The target is chorismate mutase from Synechococcales.

Target sequence: MAVELKDRVIDDLRACRSRADLVALDERMAVDHRDKPLHRVICEALRDRTIAPVEAARWLATLMDHRNQQLTACLNLTCQV

Starting binder: SLKKIKLLKKQREMGREAQKAVKAIYKTKMVETSEEVADIAWDILILPAEVVFEGLDEKKAKKALKLMKKFYKLTGDEKIKKAIKRIEKILAQ

Predicted starting complex, target first:
């Protein structure tokens, strides 16, 4: 089950053509597989050598940028009190 | 609270530096030509991602720094050297 999910998610990652595709996949994983978020699937595939570091880094950098933007929004709301 | 705001700012600064480190790593040509450098790159990408997505953990950040320093020692990559120094500064705050 975990191997089958990982392989399907990697296929979905490779089908992404834009930041928006990747963010949408990330959001679907957060809803459908709360205990296995997209960054963890990428890291597991990297550790297993299933994907190349260049692939993983490109996807991770995009997702990290998205997360950093979310942190900025969170800071703005928190500072408003 | 002020403590929550300071933690979130520190997390955001760390996240930005972690992303820069990830970018520097995947642009290093030695990742393709050196097995030792590639092995470090496979391990080192995981820890910055965990810091960004799962929250700042000082132990994980220090483990990432150790791997980043080893990567710098093998590659001489100046972008990773700058990221190391900036992350150390953030952790000292």

All structures and outcomes here are computed predictions, unconfirmed by experiment.

## Round 1

Against the starting binder, the first baseline, the variant with Arg12Glu and Tyr26Leu is predicted to bind about equally. In helix 1, Glu12 keeps arginine's contacts with target Thr72 and Leu75, adds Leu71 and hydrogen-bonds to Thr72. Leu26 meets target Ala57 as tyrosine does. Losses elsewhere, including binder Gln19's hydrogen bond to the target backbone, may offset the gains.

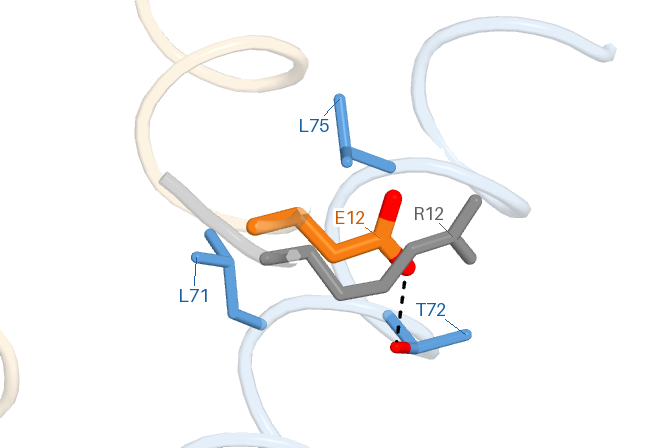
Arg12Glu with target Leu71, Thr72 and Leu75, showing the old side chain in gray, the new in orange and target residues in blue. In every panel, a dashed line is a polar contact in that particular model; some don't hold up in repeat predictions, and the text doesn't count them.

## Round 2

For Gly15Tyr, predicted binding is flat. This helix 1 glycine makes a backbone hydrogen bond to target Asn68, which tyrosine trades for packing against target Met64 and Asn68. A ring seems to fit here without net benefit.

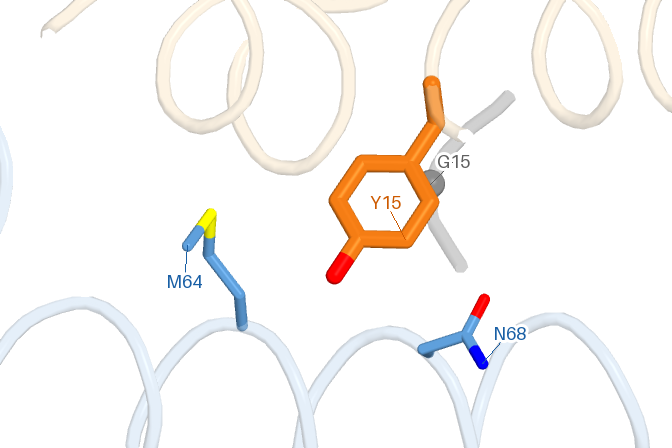
Gly15Tyr with target Met64 and Asn68.

## Round 3

The binder bearing Val52Glu is expected to hold the target less well than the baseline. Val52, in helix 3, rests against target Met64 and Arg67. The variant cannot be placed reliably, so its contacts are unknown. Burying a charge against methionine probably costs more than the nearby arginine can repay.

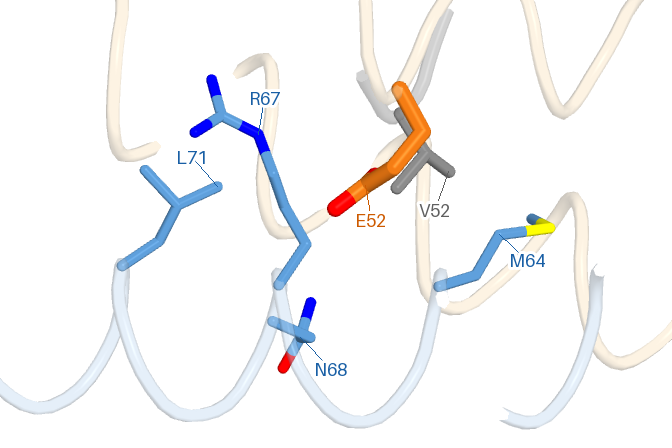
Val52Glu with target Met64, Arg67, Asn68 and Leu71.

## Round 4

Arg12Thr is judged equivalent to the baseline in predicted binding. Arginine lies against target Thr72 and Leu75, whereas threonine only grazes them and Leu71. Binder Arg16 gains a hydrogen bond to target Thr72, which may compensate.

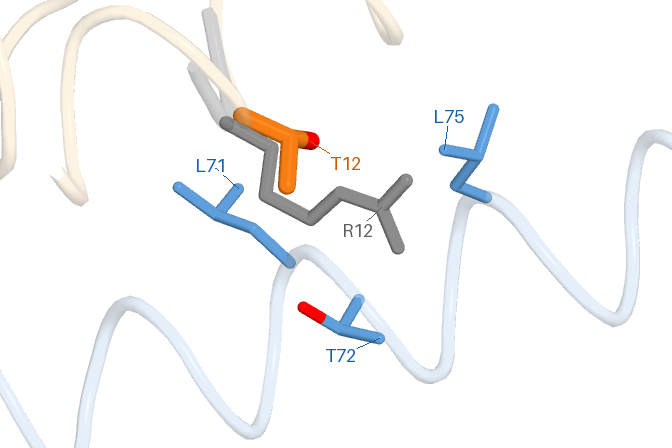
Arg12Thr with target Leu71, Thr72 and Leu75.

## Round 5

The call for Val22Met is level predicted binding. In helix 1, methionine retains valine's contacts with target Ala57, Ala61 and Met64 and also reaches Leu60. Binder Gly15 loses its hydrogen bond to target Asn68, however, so the extra bulk may just exchange one contact for another.

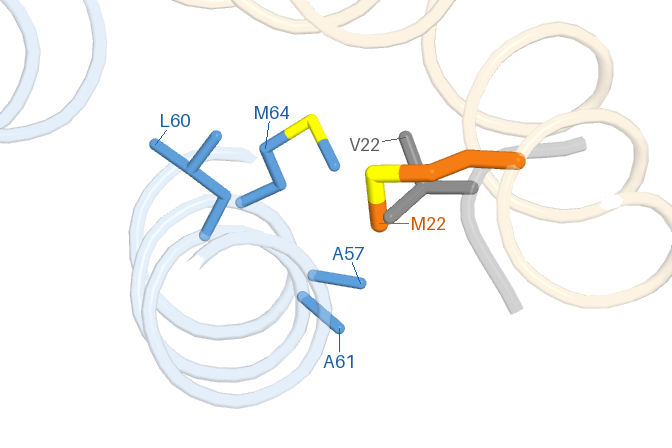
Val22Met with target Ala57, Leu60, Ala61 and Met64.

## Round 6

With Asp39Asn and Trp42Gln, the binder is predicted to attach about as well as the baseline. In helix 3, Asn39 gives up a salt bridge to target Arg49. Tryptophan covers target Leu46, Arg49 and Pro53, while Gln42 keeps only Leu46 but hydrogen-bonds to its backbone, perhaps balancing the losses.

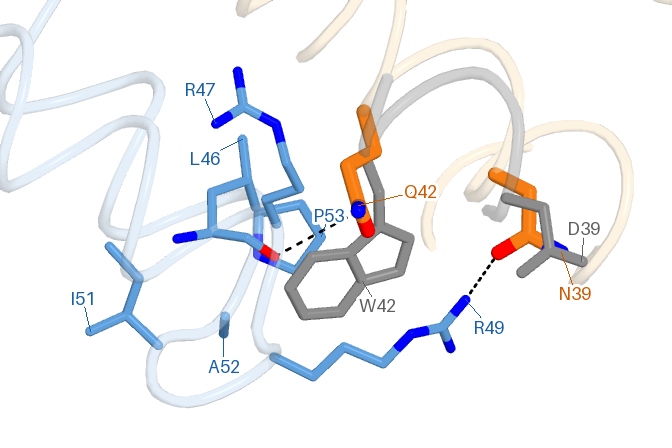
Trp42Gln and Asp39Asn with target residues including Leu46, Arg49 and Pro53.

## Round 7

Compared with the baseline, still the starting binder, Trp42Arg is predicted to bind far better. Arginine preserves tryptophan's packing against target Leu46, Arg49 and Pro53 and adds a hydrogen bond to the Leu46 backbone. Its long stem and polar tip seem to combine what tryptophan and glutamine offer separately, outweighing the like charge of target Arg49. This variant becomes the baseline.

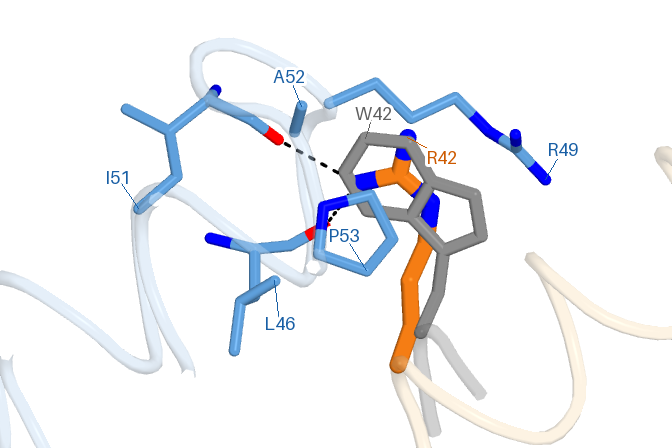
Trp42Arg with target Leu46, Arg49, Ile51, Ala52 and Pro53.

## Round 8

With Lys4Ser, computed binding is flat. Neither side chain makes lasting contact with the target from this spot early in helix 1, which probably explains the indifference.

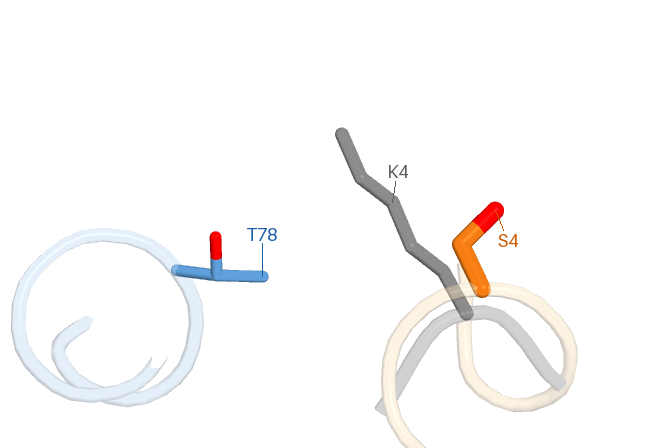
Lys4Ser with target Thr78.

## Round 9

The binder carrying Arg12Val and Tyr26Glu is predicted to grip far more tightly than the baseline. Val12 sits against target Leu71 and Leu75, where arginine meets Thr72 and Leu75. Glu26 drops tyrosine's contact with target Val54, keeps Ala57 and Arg58, and forms a salt bridge to Arg58. Both the nonpolar match and the charge pairing are plausible contributors, but neither is tested alone. Both changes join the baseline.

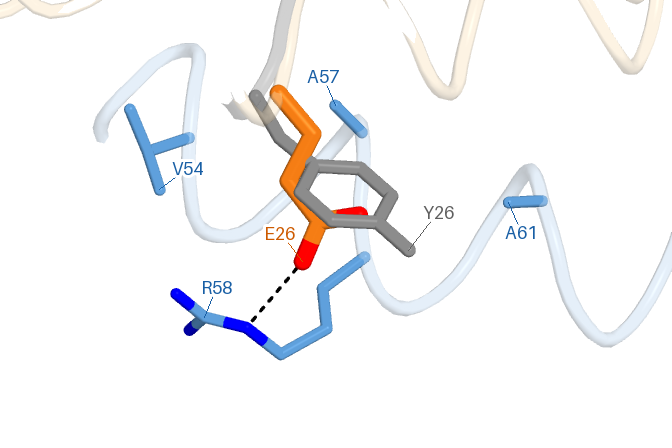
Tyr26Glu with target Val54, Ala57, Arg58 and Ala61.

## Round 10

Set against that baseline, Gly15Arg with Glu26Asp is predicted to bind far worse. Arg15 keeps the backbone hydrogen bond to target Asn68 and touches Leu71, but brings positive charge near target Arg67. Asp26, a carbon shorter than glutamate, loses both packing and salt bridge with target Arg58. Repulsion, lost reach or both could be responsible.

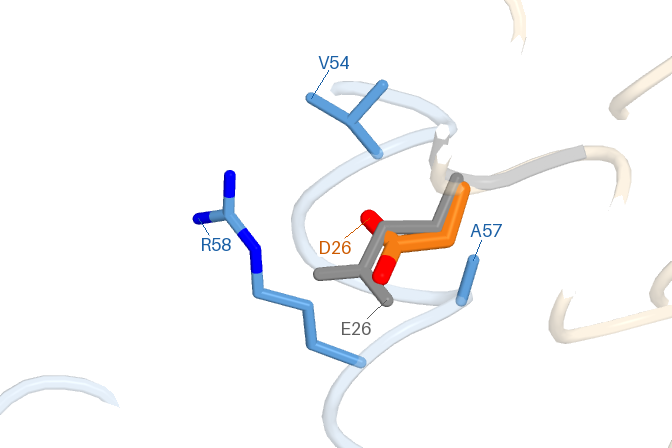
Glu26Asp with target Val54, Ala57 and Arg58.

## Round 11

The prediction for Ile5Leu is essentially unchanged binding. Both isomers lean from helix 1 onto target Thr78 and Cys79, suggesting that branching matters little at this edge.

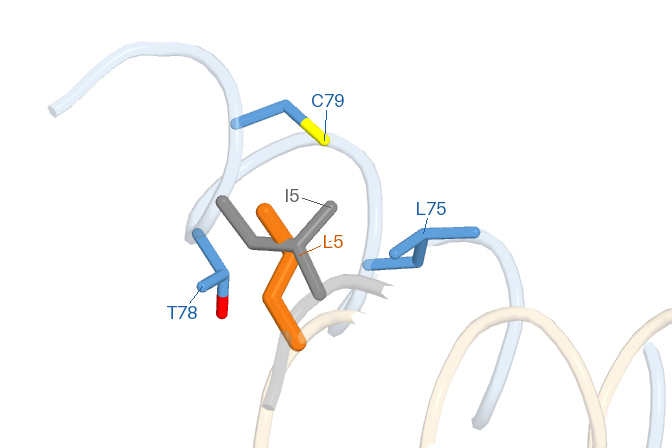
Ile5Leu with target Leu75, Thr78 and Cys79.

## Round 12

Bearing Gly15Ser and Arg42Asp, the binder is expected to stick far less well than the baseline. No dependable placement emerges, leaving the new contacts unknown. Aspartate might seem suited to target Arg49, but it lacks arginine's reach across target Leu46, Arg49 and Pro53. Serine could also disturb the approach to target Asn68, so the blame cannot be divided.

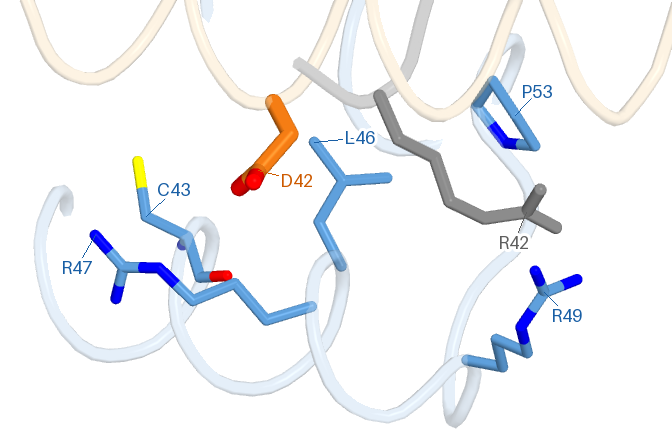
Arg42Asp, laid onto the earlier design's pose, with target Cys43, Leu46, Arg47, Arg49 and Pro53.

## Round 13

The Glu54Lys variant is judged comparable to the baseline in modelled binding. Glu54, in helix 3, hydrogen-bonds to target His39 and forms a salt bridge with Arg40. Lysine loses both and puts like charges together, while binder Glu50 loses its bridge to target Arg47. The contacts do not explain why this is tolerated.

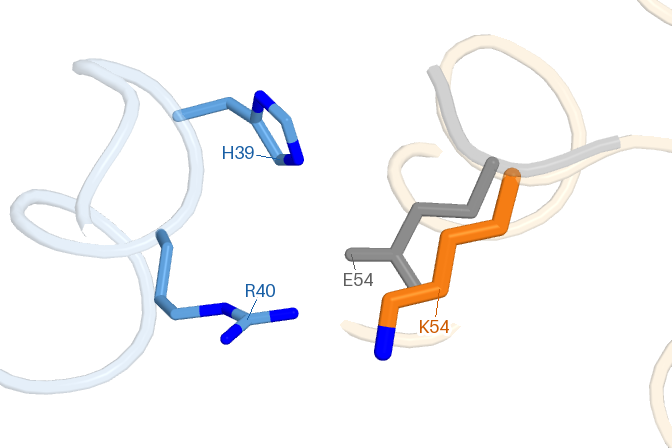
Glu54Lys with target His39 and Arg40.

## Round 14

For Glu54Asp, predicted binding holds steady. The shorter acid keeps the salt bridge to target Arg40 but loses the hydrogen bond to His39. As with lysine, the result suggests that little depends on this position.

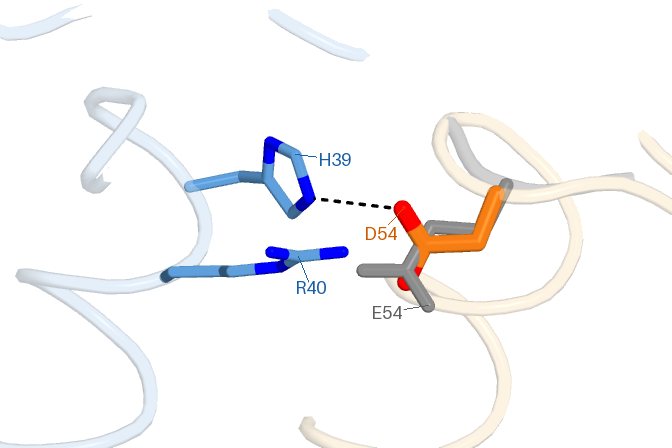
Glu54Asp with target His39 and Arg40.

## Round 15

The Asp39Ser binder is predicted to hold on about as well as the baseline. Serine gives up the salt bridge to target Arg49 and finds no stable replacement. That bridge appears dispensable, in keeping with round 6.

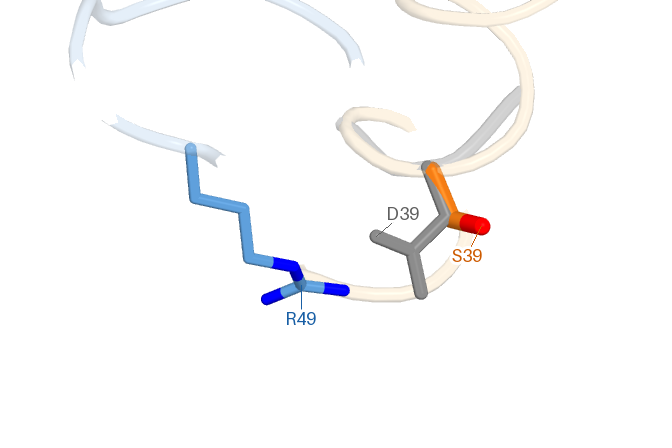
Asp39Ser with target Arg49.

## Round 16

Weighed against the baseline, Pro48Leu is predicted to bind better. Both residues only brush target Met64, but other contacts appear: binder Arg42 hydrogen-bonds to the backbone of target Ile51, binder Ile46 meets target Leu46, and binder Glu54 rests against target His39. Proline cannot donate a helical hydrogen bond, so replacing it may let helix 3 sit more favorably. Leu48 enters the baseline.

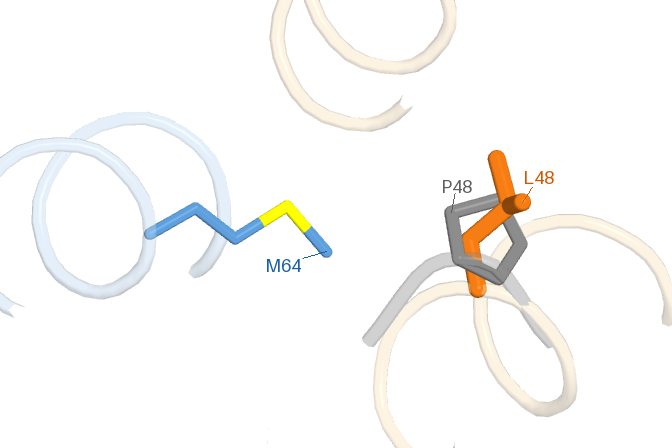
Pro48Leu with target Met64.

## Round 17

The call for Ile5Lys with Val12Ile is flat predicted binding. Binder position 5 shifts from target Thr78 to Cys79, and Ile12 adds target Leu75 to valine's contact with Leu71. Binder Arg16 loses its hydrogen bond to target Thr72, possibly cancelling any gain.

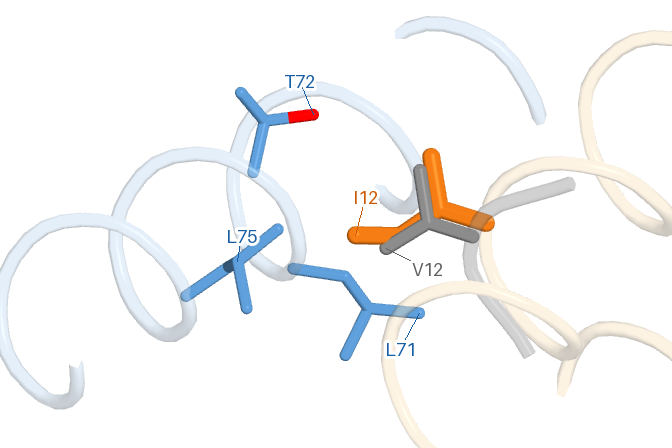
Val12Ile with target Leu71, Thr72 and Leu75.

## Round 18

With Lys9Arg, the binder is expected to stick about as firmly as the baseline. Either long, basic side chain reaches from helix 1 to target Leu75. Binder Val52 loses contact with target Arg67 at no evident cost.

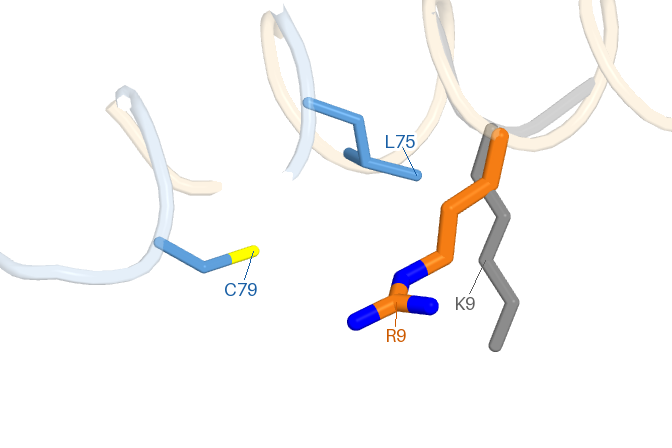
Lys9Arg with target Leu75 and Cys79.

## The resulting design

The best design carries Arg12Val, Tyr26Glu, Trp42Arg and Pro48Leu, and is predicted to bind far better than the start.

Final sequence: SLKKIKLLKKQVEMGREAQKAVKAIEKTKMVETSEEVADIARDILILLAEVVFEGLDEKKAKKALKLMKKFYKLTGDEKIKKAIKRIEKILAQ

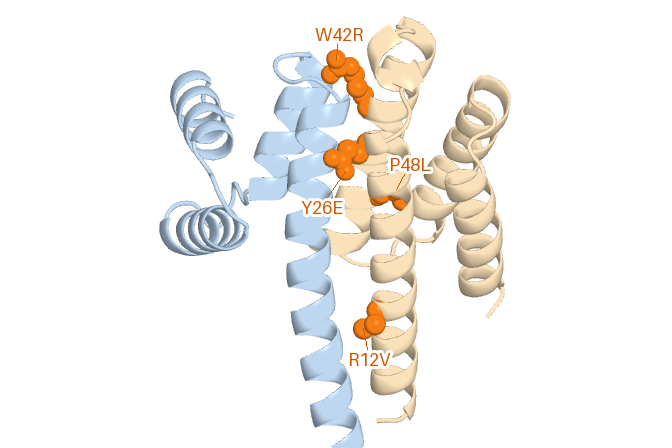
The whole final complex, with the target in pale blue, the binder in pale orange and side chains that differ from the start as orange spheres.

## What this target wants

On binder helix 3, the predictions favor arginine at 42, which both packs against the target and donates hydrogen bonds to its backbone at Leu46 and Ile51. They also favor leucine over proline at 48 and nonpolar valine at 52. Binder Leu45, Ile46, Ala49 and Phe53 complete this hydrophobic face, though none is varied.

On helix 1, they favor valine or isoleucine at 12, beside target Leu71, together with glutamate at 26, long enough to reach target Arg58. Glycine at 15 and valine at 22 suffice. Binder positions 4, 5, 9, 39 and 54 tolerate the changes tried, even where these remove a salt bridge.

The predictions argue against glutamate at binder position 52 and against two pairs whose members are not tested separately: Arg15 with Asp26, and Ser15 with Asp42.